The target was a PIN domain-containing protein from Imperialibacter.

Target sequence: MKIIVDTNIVFIGILNSSGNIGRLLIHSKAILEFYSSEYLFVEIESHFPKLLTLTNLGSDELSELIATVTSDITFLSDSFLSNSSLKSAYDIVKDIDADDLLFVAMASNVPDAKLWTGDKKLYGGLLKKGVSNVITTADLLTYLNKRSAE

Starting minibinder: RRKRRRKKYWKRIDKGKKLFKRVLEEFKEYEEKGNEEDEDELFDILKKVLSLMIYFYYLMRRQ

Structure prediction before any mutation:
Amino acid sequence: MKIIVDTNIVFIGILNSSGNIGRLLIHSKAILEFYSSEYLFVEIESHFPKLLTLTNLGSDELSELIATVTSDITFLSDSFLSNSSLKSAYDIVKDIDADDLLFVAMASNVPDAKLWTGDKKLYGGLLKKGVSNVITTADLLTYLNKRSAE
Amino acid sequence: RRKRRRKKYWKRIDKGKKLFKRVLEEFKEYEEKGNEEDEDELFDILKKVLSLMIYFYYLMRRQ
């Protein structure tokens, strides 16, 4: 299953790496294919001082944690996104949260991909607009539990 | 060493983030006009700004 990972999912994985999101990011590569934008690293870097404070780690320790959380993510170039994907995503997110433009566009541009979100406002807004390529942490855990029961 | 180069490229990344948000705000204004050619130019600008920020991020990390 192909999964688009946004900045919020990664931040939660960094802040609580032993939680469900952290374990999914680190230990699910046999079943889940993670994709994201290289812009994710720009966002992580822009929040690096805050992450140092919240994790209470040293700089090298935080850098290692970020590498661990993101190691199984395939990063796609922004040139991969078509203008039609960006326009479609903008029309969807402009009245929800325009800051999600990039990752919503990526989910529509990667075949059979689902956008992973923990944001109930974004998830609900996307579903109301008929966007079905979105998945929650709970749905991912259910999917993995079905695979292990076989 | 890395600290000084991070400061230099970080200022450029921050400018890119502000420009990205400004282009999105201008795009909201142009949406009312319904001009598809202007929309393509705005998306081309957004992609160029993203590419530039990622480029400076990699320059920062290479040192």

All structures and binding effects here were computed rather than measured, and may be mistaken.

Round 1 made three replacements in the binder's second helix: leucine 46 to glutamate, isoleucine 54 to leucine and tyrosine 58 to phenylalanine. The variant ranked lower, and the model could not place it reliably. Binder Leu46 had grazed target Leu101, Ile54 had rested against target Glu38 and Tyr39, and Tyr58 had hydrogen-bonded to that same Glu38. Removing the hydroxyl or putting a charge beside a leucine could each have hurt.

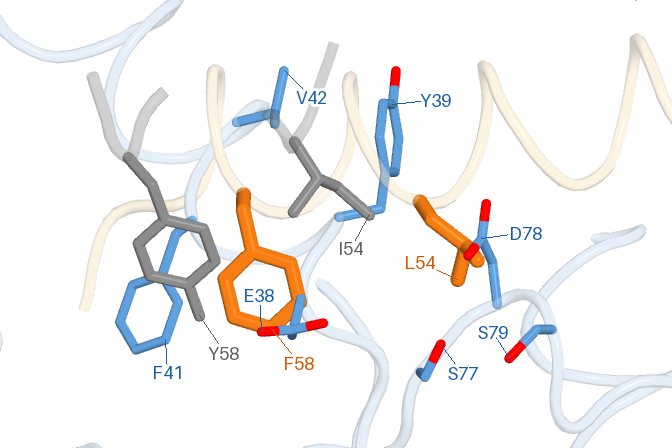
Isoleucine 54 to leucine and tyrosine 58 to phenylalanine, overlaid on the earlier pose near target Glu38 and Tyr39, with old side chains gray, new ones orange and target residues blue. These views use one predicted model apiece and draw its polar contacts as dashes; only those that persist from model to model count as bonds in the text.

Round 2 changed lysine 17 to tyrosine in the first helix, with tyrosine 57 to valine and methionine 60 to leucine in the second. This came out ahead in the prediction and became the parent sequence. Binder Lys17 had formed a salt bridge with target Glu43 and a hydrogen bond with Ser46. The tyrosine hydrogen-bonded to Glu43 and spread across Tyr39, Ser46 and His47, while binder Val57 and Leu60 kept their predecessors' partners. The broader coverage may have helped, though no replacement was isolated.

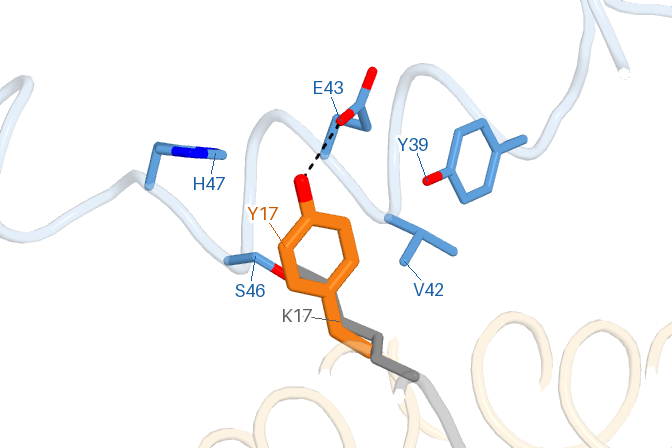
Lysine 17 to tyrosine, with target Tyr39, Glu43, Ser46 and His47.

In round 3, phenylalanine 43 to leucine, in the binder's second helix, gave a poorer predicted binder. The ring had lain against target Asn83, Leu86 and Lys87, and with leucine no dependable pose emerged. A smaller, branched side chain probably could not cover that stretch of helix.

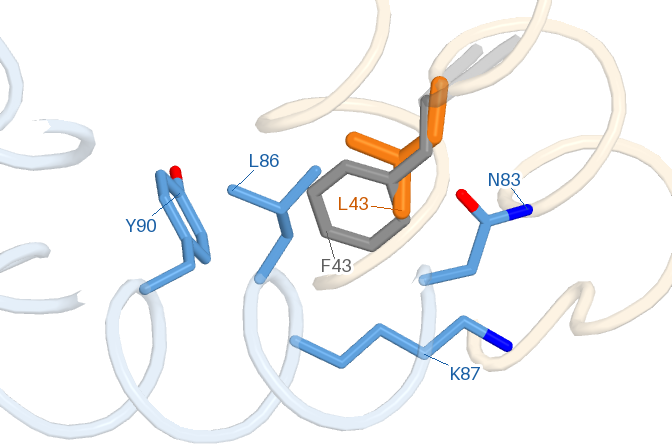
Phenylalanine 43 to leucine, with target Asn83, Leu86, Lys87 and Tyr90.

Round 4 tried lysine 47 to valine, one turn further along. By the model, it was far less likely to bind, and its position on the target was uncertain. The lysine had hydrogen-bonded to target Asn83 and the backbone of loop residue Leu81 while leaning on Leu86. Valine has neither that reach nor a side-chain donor, which likely explains the drop.

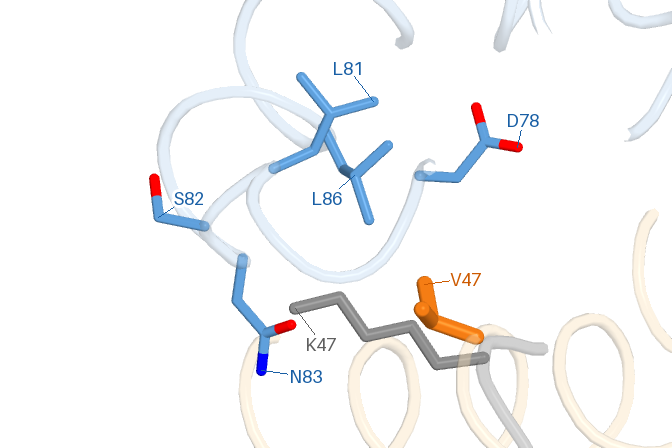
Lysine 47 to valine, overlaid on the earlier pose near target Leu81, Asn83 and Leu86.

Round 5 changed glutamate 31 to glutamine in the first helix. It ranked higher and was carried forward. The glutamate had paired with target Lys87 and Lys94 but sat close to the negative Asp91. Glutamine hydrogen-bonded to both Asp91 and Lys94 and lay against Tyr90, which binder Leu24 now also engaged. Relieving the repulsion apparently outweighed losing the salt bridges.

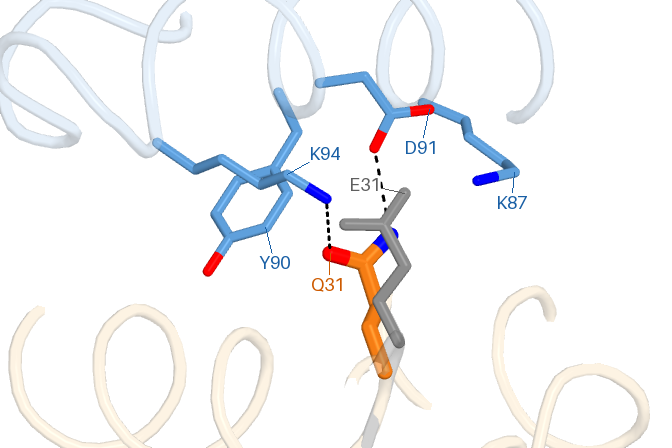
Glutamate 31 to glutamine, with target Lys87, Tyr90, Asp91 and Lys94.

Round 6 combined lysine 11 to glutamine and phenylalanine 20 to lysine in the first helix with leucine 50 to valine in the second. The result fell far behind in the prediction. Binder position 11 had no lasting contact either way. Phe20 had rested on target Tyr39, whereas lysine only brushed Tyr39, Ala98 and Asp99. Binder Val50 kept target Tyr39 and Leu102 but lost Asp78, so looser packing around Tyr39 was one possible cause.

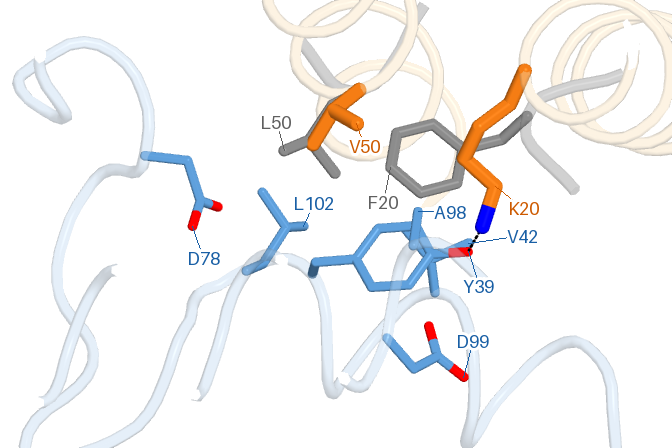
Leucine 50 to valine and phenylalanine 20 to lysine, with target Tyr39, Asp78, Asp99 and Leu102.

Round 7 tested leucine 50 to valine alone, and it ranked far lower. Valine touched the same target residues as leucine, Tyr39, Asp78 and Leu102, although binder Tyr17 lost target Ser46 and His47. This replacement was enough to harm this parent sequence, but the local contacts did not show why.

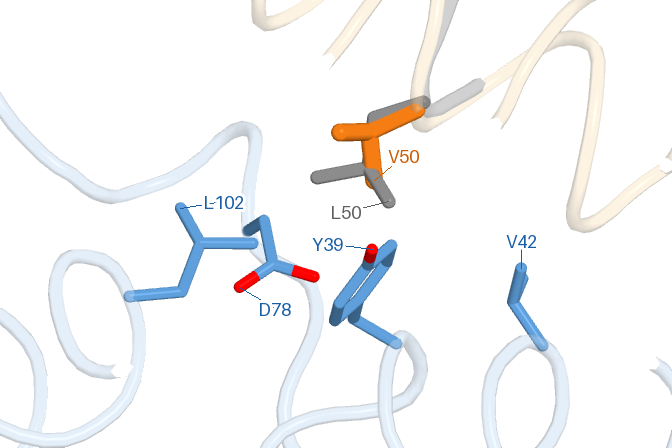
Leucine 50 to valine, with target Tyr39, Asp78 and Leu102.

Round 8 brought phenylalanine 20 to lysine, arginine 22 to glutamate and lysine 33 to arginine, all in the first helix. It was a much poorer predicted binder, with no reliable placement. Of the three, only Phe20 had held a steady contact, with target Tyr39. Losing the ring might have mattered, but so might the charge reversal at binder position 22.

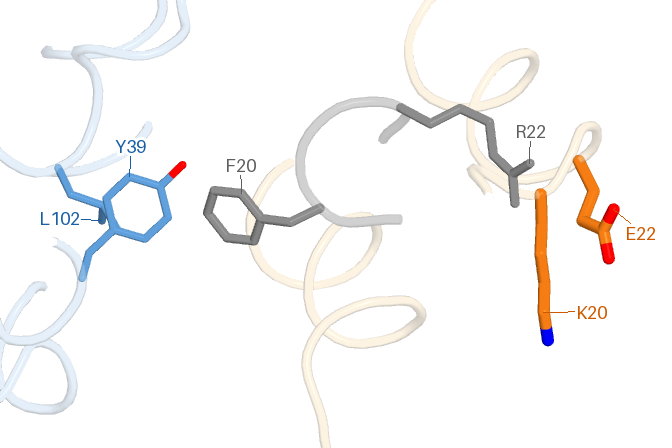
Phenylalanine 20 to lysine and arginine 22 to glutamate, overlaid on the earlier pose near target Tyr39 and Leu102.

Round 9 changed methionine 53 to alanine, tyrosine 58 to lysine and arginine 61 to tyrosine, late in the second helix. The model found this more likely to bind, and it became the parent sequence. Binder Ala53 still touched target Val42, and Lys58 turned a hydrogen bond with target Glu38 into a salt bridge. Binder Tyr61 kept the arginine's contact with target Phe41 and added packing and a hydrogen bond at Glu45, which also paired with binder Arg6. These partners suited an acidic, partly aromatic surface, though the credit could not be divided.

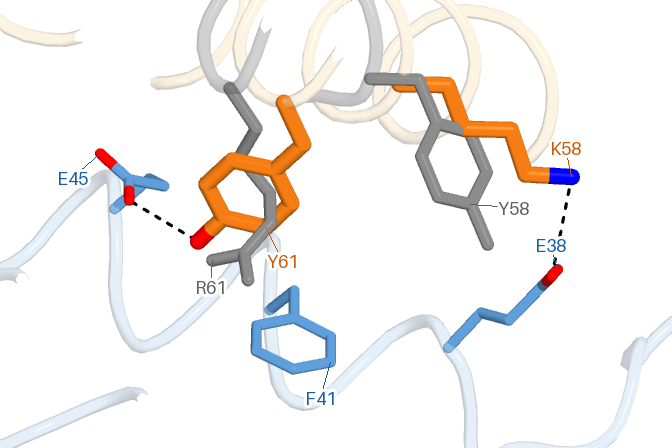
Arginine 61 to tyrosine and tyrosine 58 to lysine, with target Glu38, Phe41 and Glu45.

Round 10 tried tyrosine 17 to lysine, leucine 24 to tyrosine and lysine 47 to methionine. It ranked far lower and could not be posed with confidence. In the first helix, Tyr17 had covered the surface around target Glu43, and Leu24 had sat against target Tyr90. Methionine could not make binder Lys47's hydrogen bonds to target Leu81 and Asn83, a plausible cause given round 4, though not the only one.

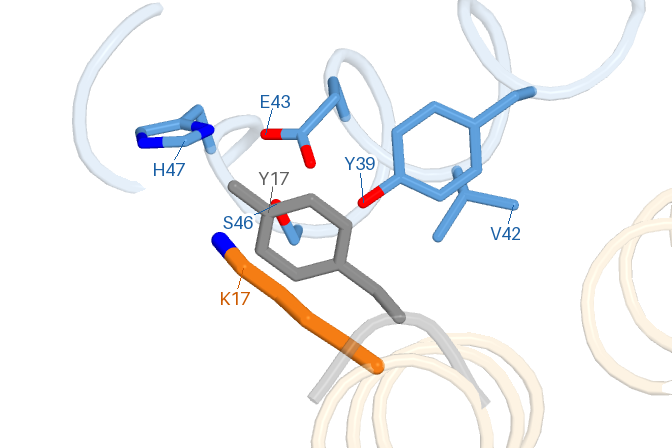
Tyrosine 17 to lysine, with target Tyr39, Val42, Glu43, Ser46 and His47.

Round 11 returned to leucine 50 to valine, which this time came out ahead in the prediction and was kept. Its target partners remained Tyr39, Asp78 and Leu102, while binder Leu24 gained target Ala98 and binder Ile54 gained target Tyr39. The parent sequence differed from that of round 7 only by the round 9 replacements. Perhaps those let the helix settle differently around a smaller residue, but the contacts left the reversal unexplained.

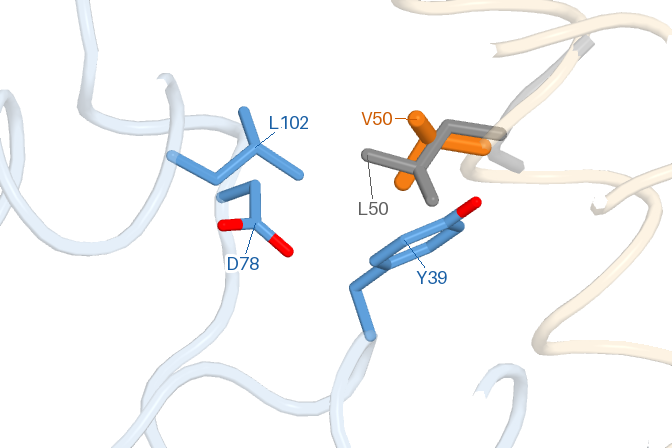
Leucine 50 to valine, with target Tyr39, Asp78 and Leu102.

Round 12, tyrosine 17 to serine in the first helix, ranked about level, so the parent sequence stayed. Packing against target Glu43, Ser46 and His47 gave way to a hydrogen bond with Glu43, and binder Trp10 gained one to the backbone of target Ser46. Polar contacts seemingly made up for the ring.

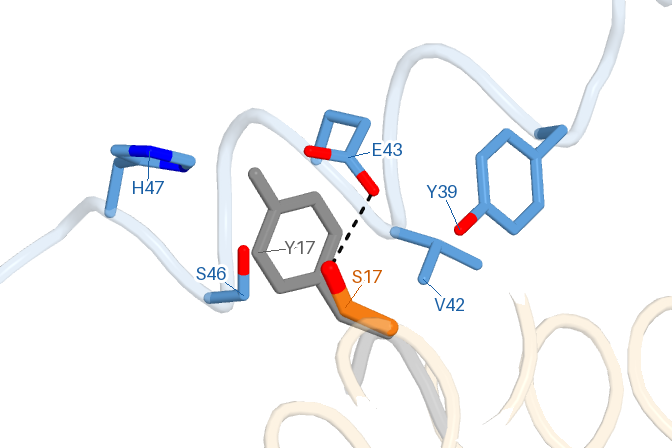
Tyrosine 17 to serine, with target Glu43, Ser46 and His47.

In round 13, isoleucine 54 to valine in the second helix left the prediction essentially unchanged and was not adopted. Valine kept target Glu38 but lost Tyr39, suggesting that isoleucine's extra carbon contributed little.

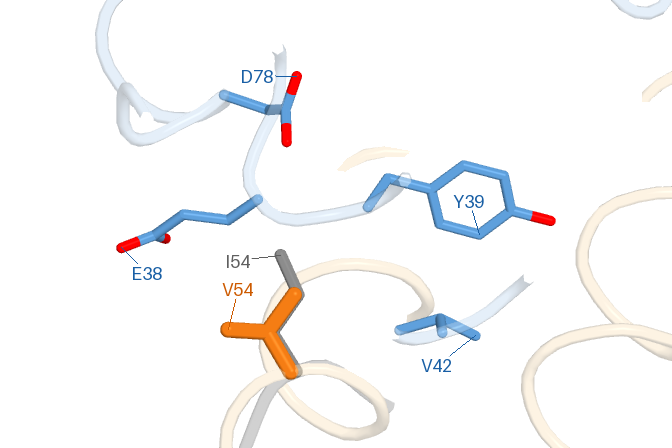
Isoleucine 54 to valine, with target Glu38 and Tyr39.

Round 14 joined lysine 15 to aspartate and phenylalanine 20 to lysine with isoleucine 54 to valine. It ranked about the same and was set aside. Binder position 15, in the first helix, made no lasting contact, and Val54 again touched only target Glu38. Binder Lys20 lay against target Tyr39 and Leu102 as the ring had, presumably using its hydrocarbon stem.

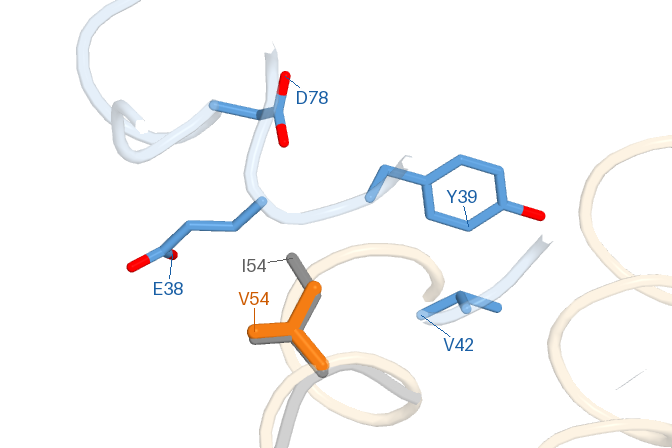
Isoleucine 54 to valine, with target Glu38, Tyr39, Val42 and Asp78.

Round 15 changed isoleucine 13 to lysine, isoleucine 54 to glutamate and tyrosine 61 to phenylalanine. By the model, binding became far less likely, and no trustworthy pose was found. Ile13, in the first helix, had rested on target Val42 and Glu45. Glutamate at binder position 54 would put a negative charge beside target Glu38, and Phe61 could not hydrogen-bond to target Glu45. Any of the three might have contributed.

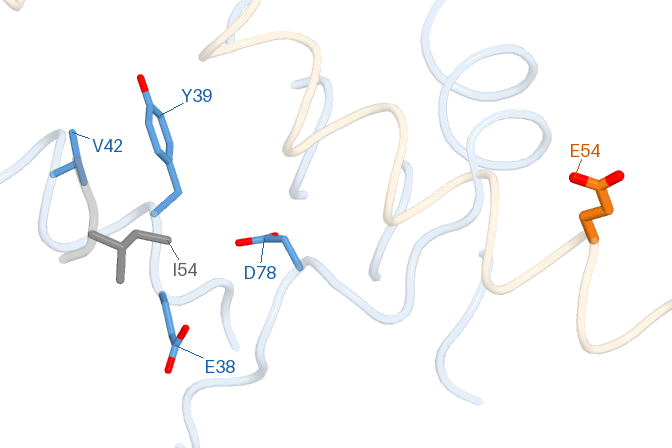
Isoleucine 54 to glutamate, overlaid on the earlier pose near target Glu38, Tyr39 and Asp78.

Round 16 tried tryptophan 10 to tyrosine in the first helix, which drew level in the prediction and was not kept. Both rings lay against target Ser46 and Pro49, and the hydrogen bond moved from the backbone of Glu45 to that of Ser46. Either aromatic donor appeared to suit this spot.

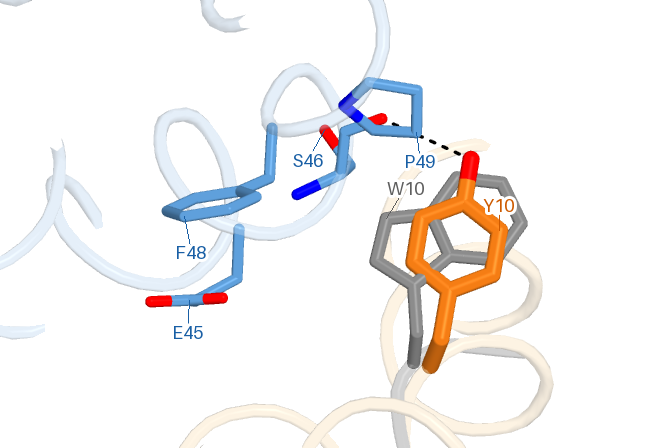
Tryptophan 10 to tyrosine, with target Glu45, Ser46 and Pro49.

Round 17 combined glutamine 31 to tyrosine, phenylalanine 43 to methionine and isoleucine 54 to phenylalanine. This was a far poorer predicted binder, without a settled pose. It gave up the amide that bonded to target Asp91 and Lys94, and the ring that covered Asn83, Leu86, Lys87 and Tyr90. The extra bulk beside target Glu38 and Tyr39 may also have caused crowding.

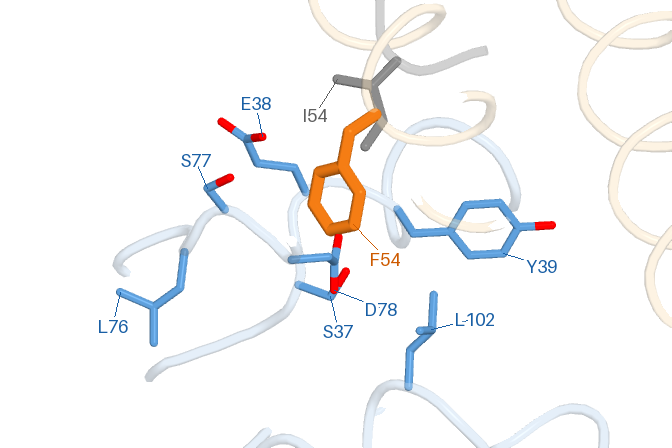
Isoleucine 54 to phenylalanine, overlaid on the earlier pose near target Glu38, Tyr39 and Asp78.

Round 18 made arginine 6 to lysine, tyrosine 17 to glutamate and tyrosine 61 to arginine, and the variant ranked lower. Arg6, early in the first helix, had engaged target Glu45, Phe48 and Ser63, whereas lysine held nothing steadily. Binder Glu17 sat near the like-charged target Glu43. Binder Arg61 kept target Phe41 and formed a salt bridge with Glu45, which apparently did not offset the losses.

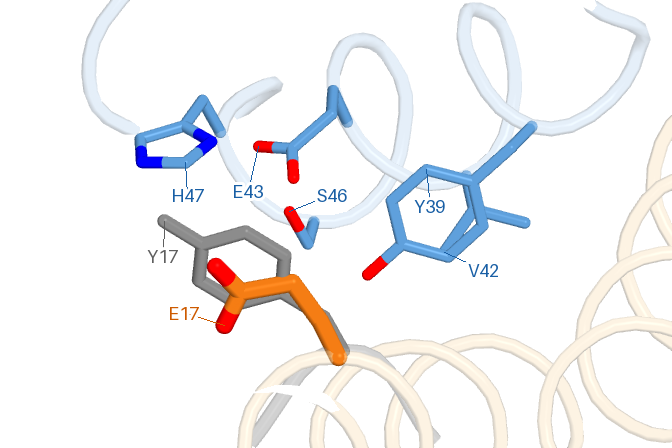
Tyrosine 17 to glutamate, with target Val42, Glu43 and Ser46.

Round 19 tested phenylalanine 20 to lysine alone. The ranking hardly moved, and the parent sequence stayed. Lysine kept the ring's contacts with target Tyr39 and Leu102, although binder Gln31 lost its hydrogen bond to target Asp91. In this background, the position did not seem to need an aromatic.

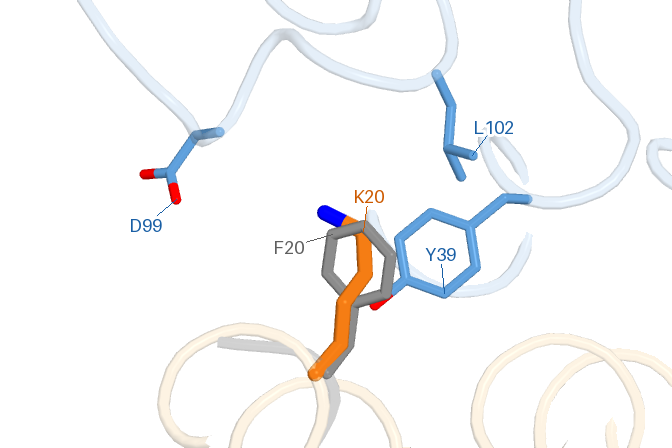
Phenylalanine 20 to lysine, with target Tyr39, Asp99 and Leu102.

The best design was the one from round 11, carrying the replacements from rounds 2, 5, 9 and 11. It ranked far higher than the start, with a confidently predicted interface.

Final sequence: RRKRRRKKYWKRIDKGYKLFKRVLEEFKEYQEKGNEEDEDELFDILKKVVSLAIYFVKLLYRQ

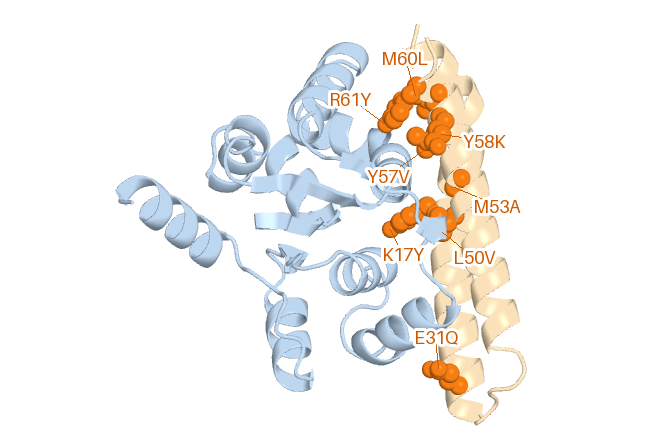
The final complex, with the target pale blue, the binder pale orange and side chains that differ from the start as orange spheres.

Against the target's Leu81 to Lys94 stretch, the predictions favored binder Phe43 for broad packing, Lys47 for reach and hydrogen bonding, and a neutral Gln31 between target Asp91 and Lys94. Shrinking residue 43 or 47 was predicted to weaken binding, as was an acid at 31.

Along the helix bearing target Glu38, Glu43 and Glu45, they favored positive or hydrogen-bonding partners such as binder Arg6, Lys58 and Tyr61, though these were only changed in groups. Binder position 10 accepted tryptophan or tyrosine, 17 tyrosine or serine, and 54 isoleucine or valine. Acids at 17 or 54, and a ring at 54, appeared only in lower-ranked combinations and look best avoided.

Around target Tyr39 and Leu102, the predictions favored hydrocarbon contact from binder positions 20 and 50. The preferred size at 50 depended on the rest of the binder, so a replacement there is worth retesting whenever nearby residues change.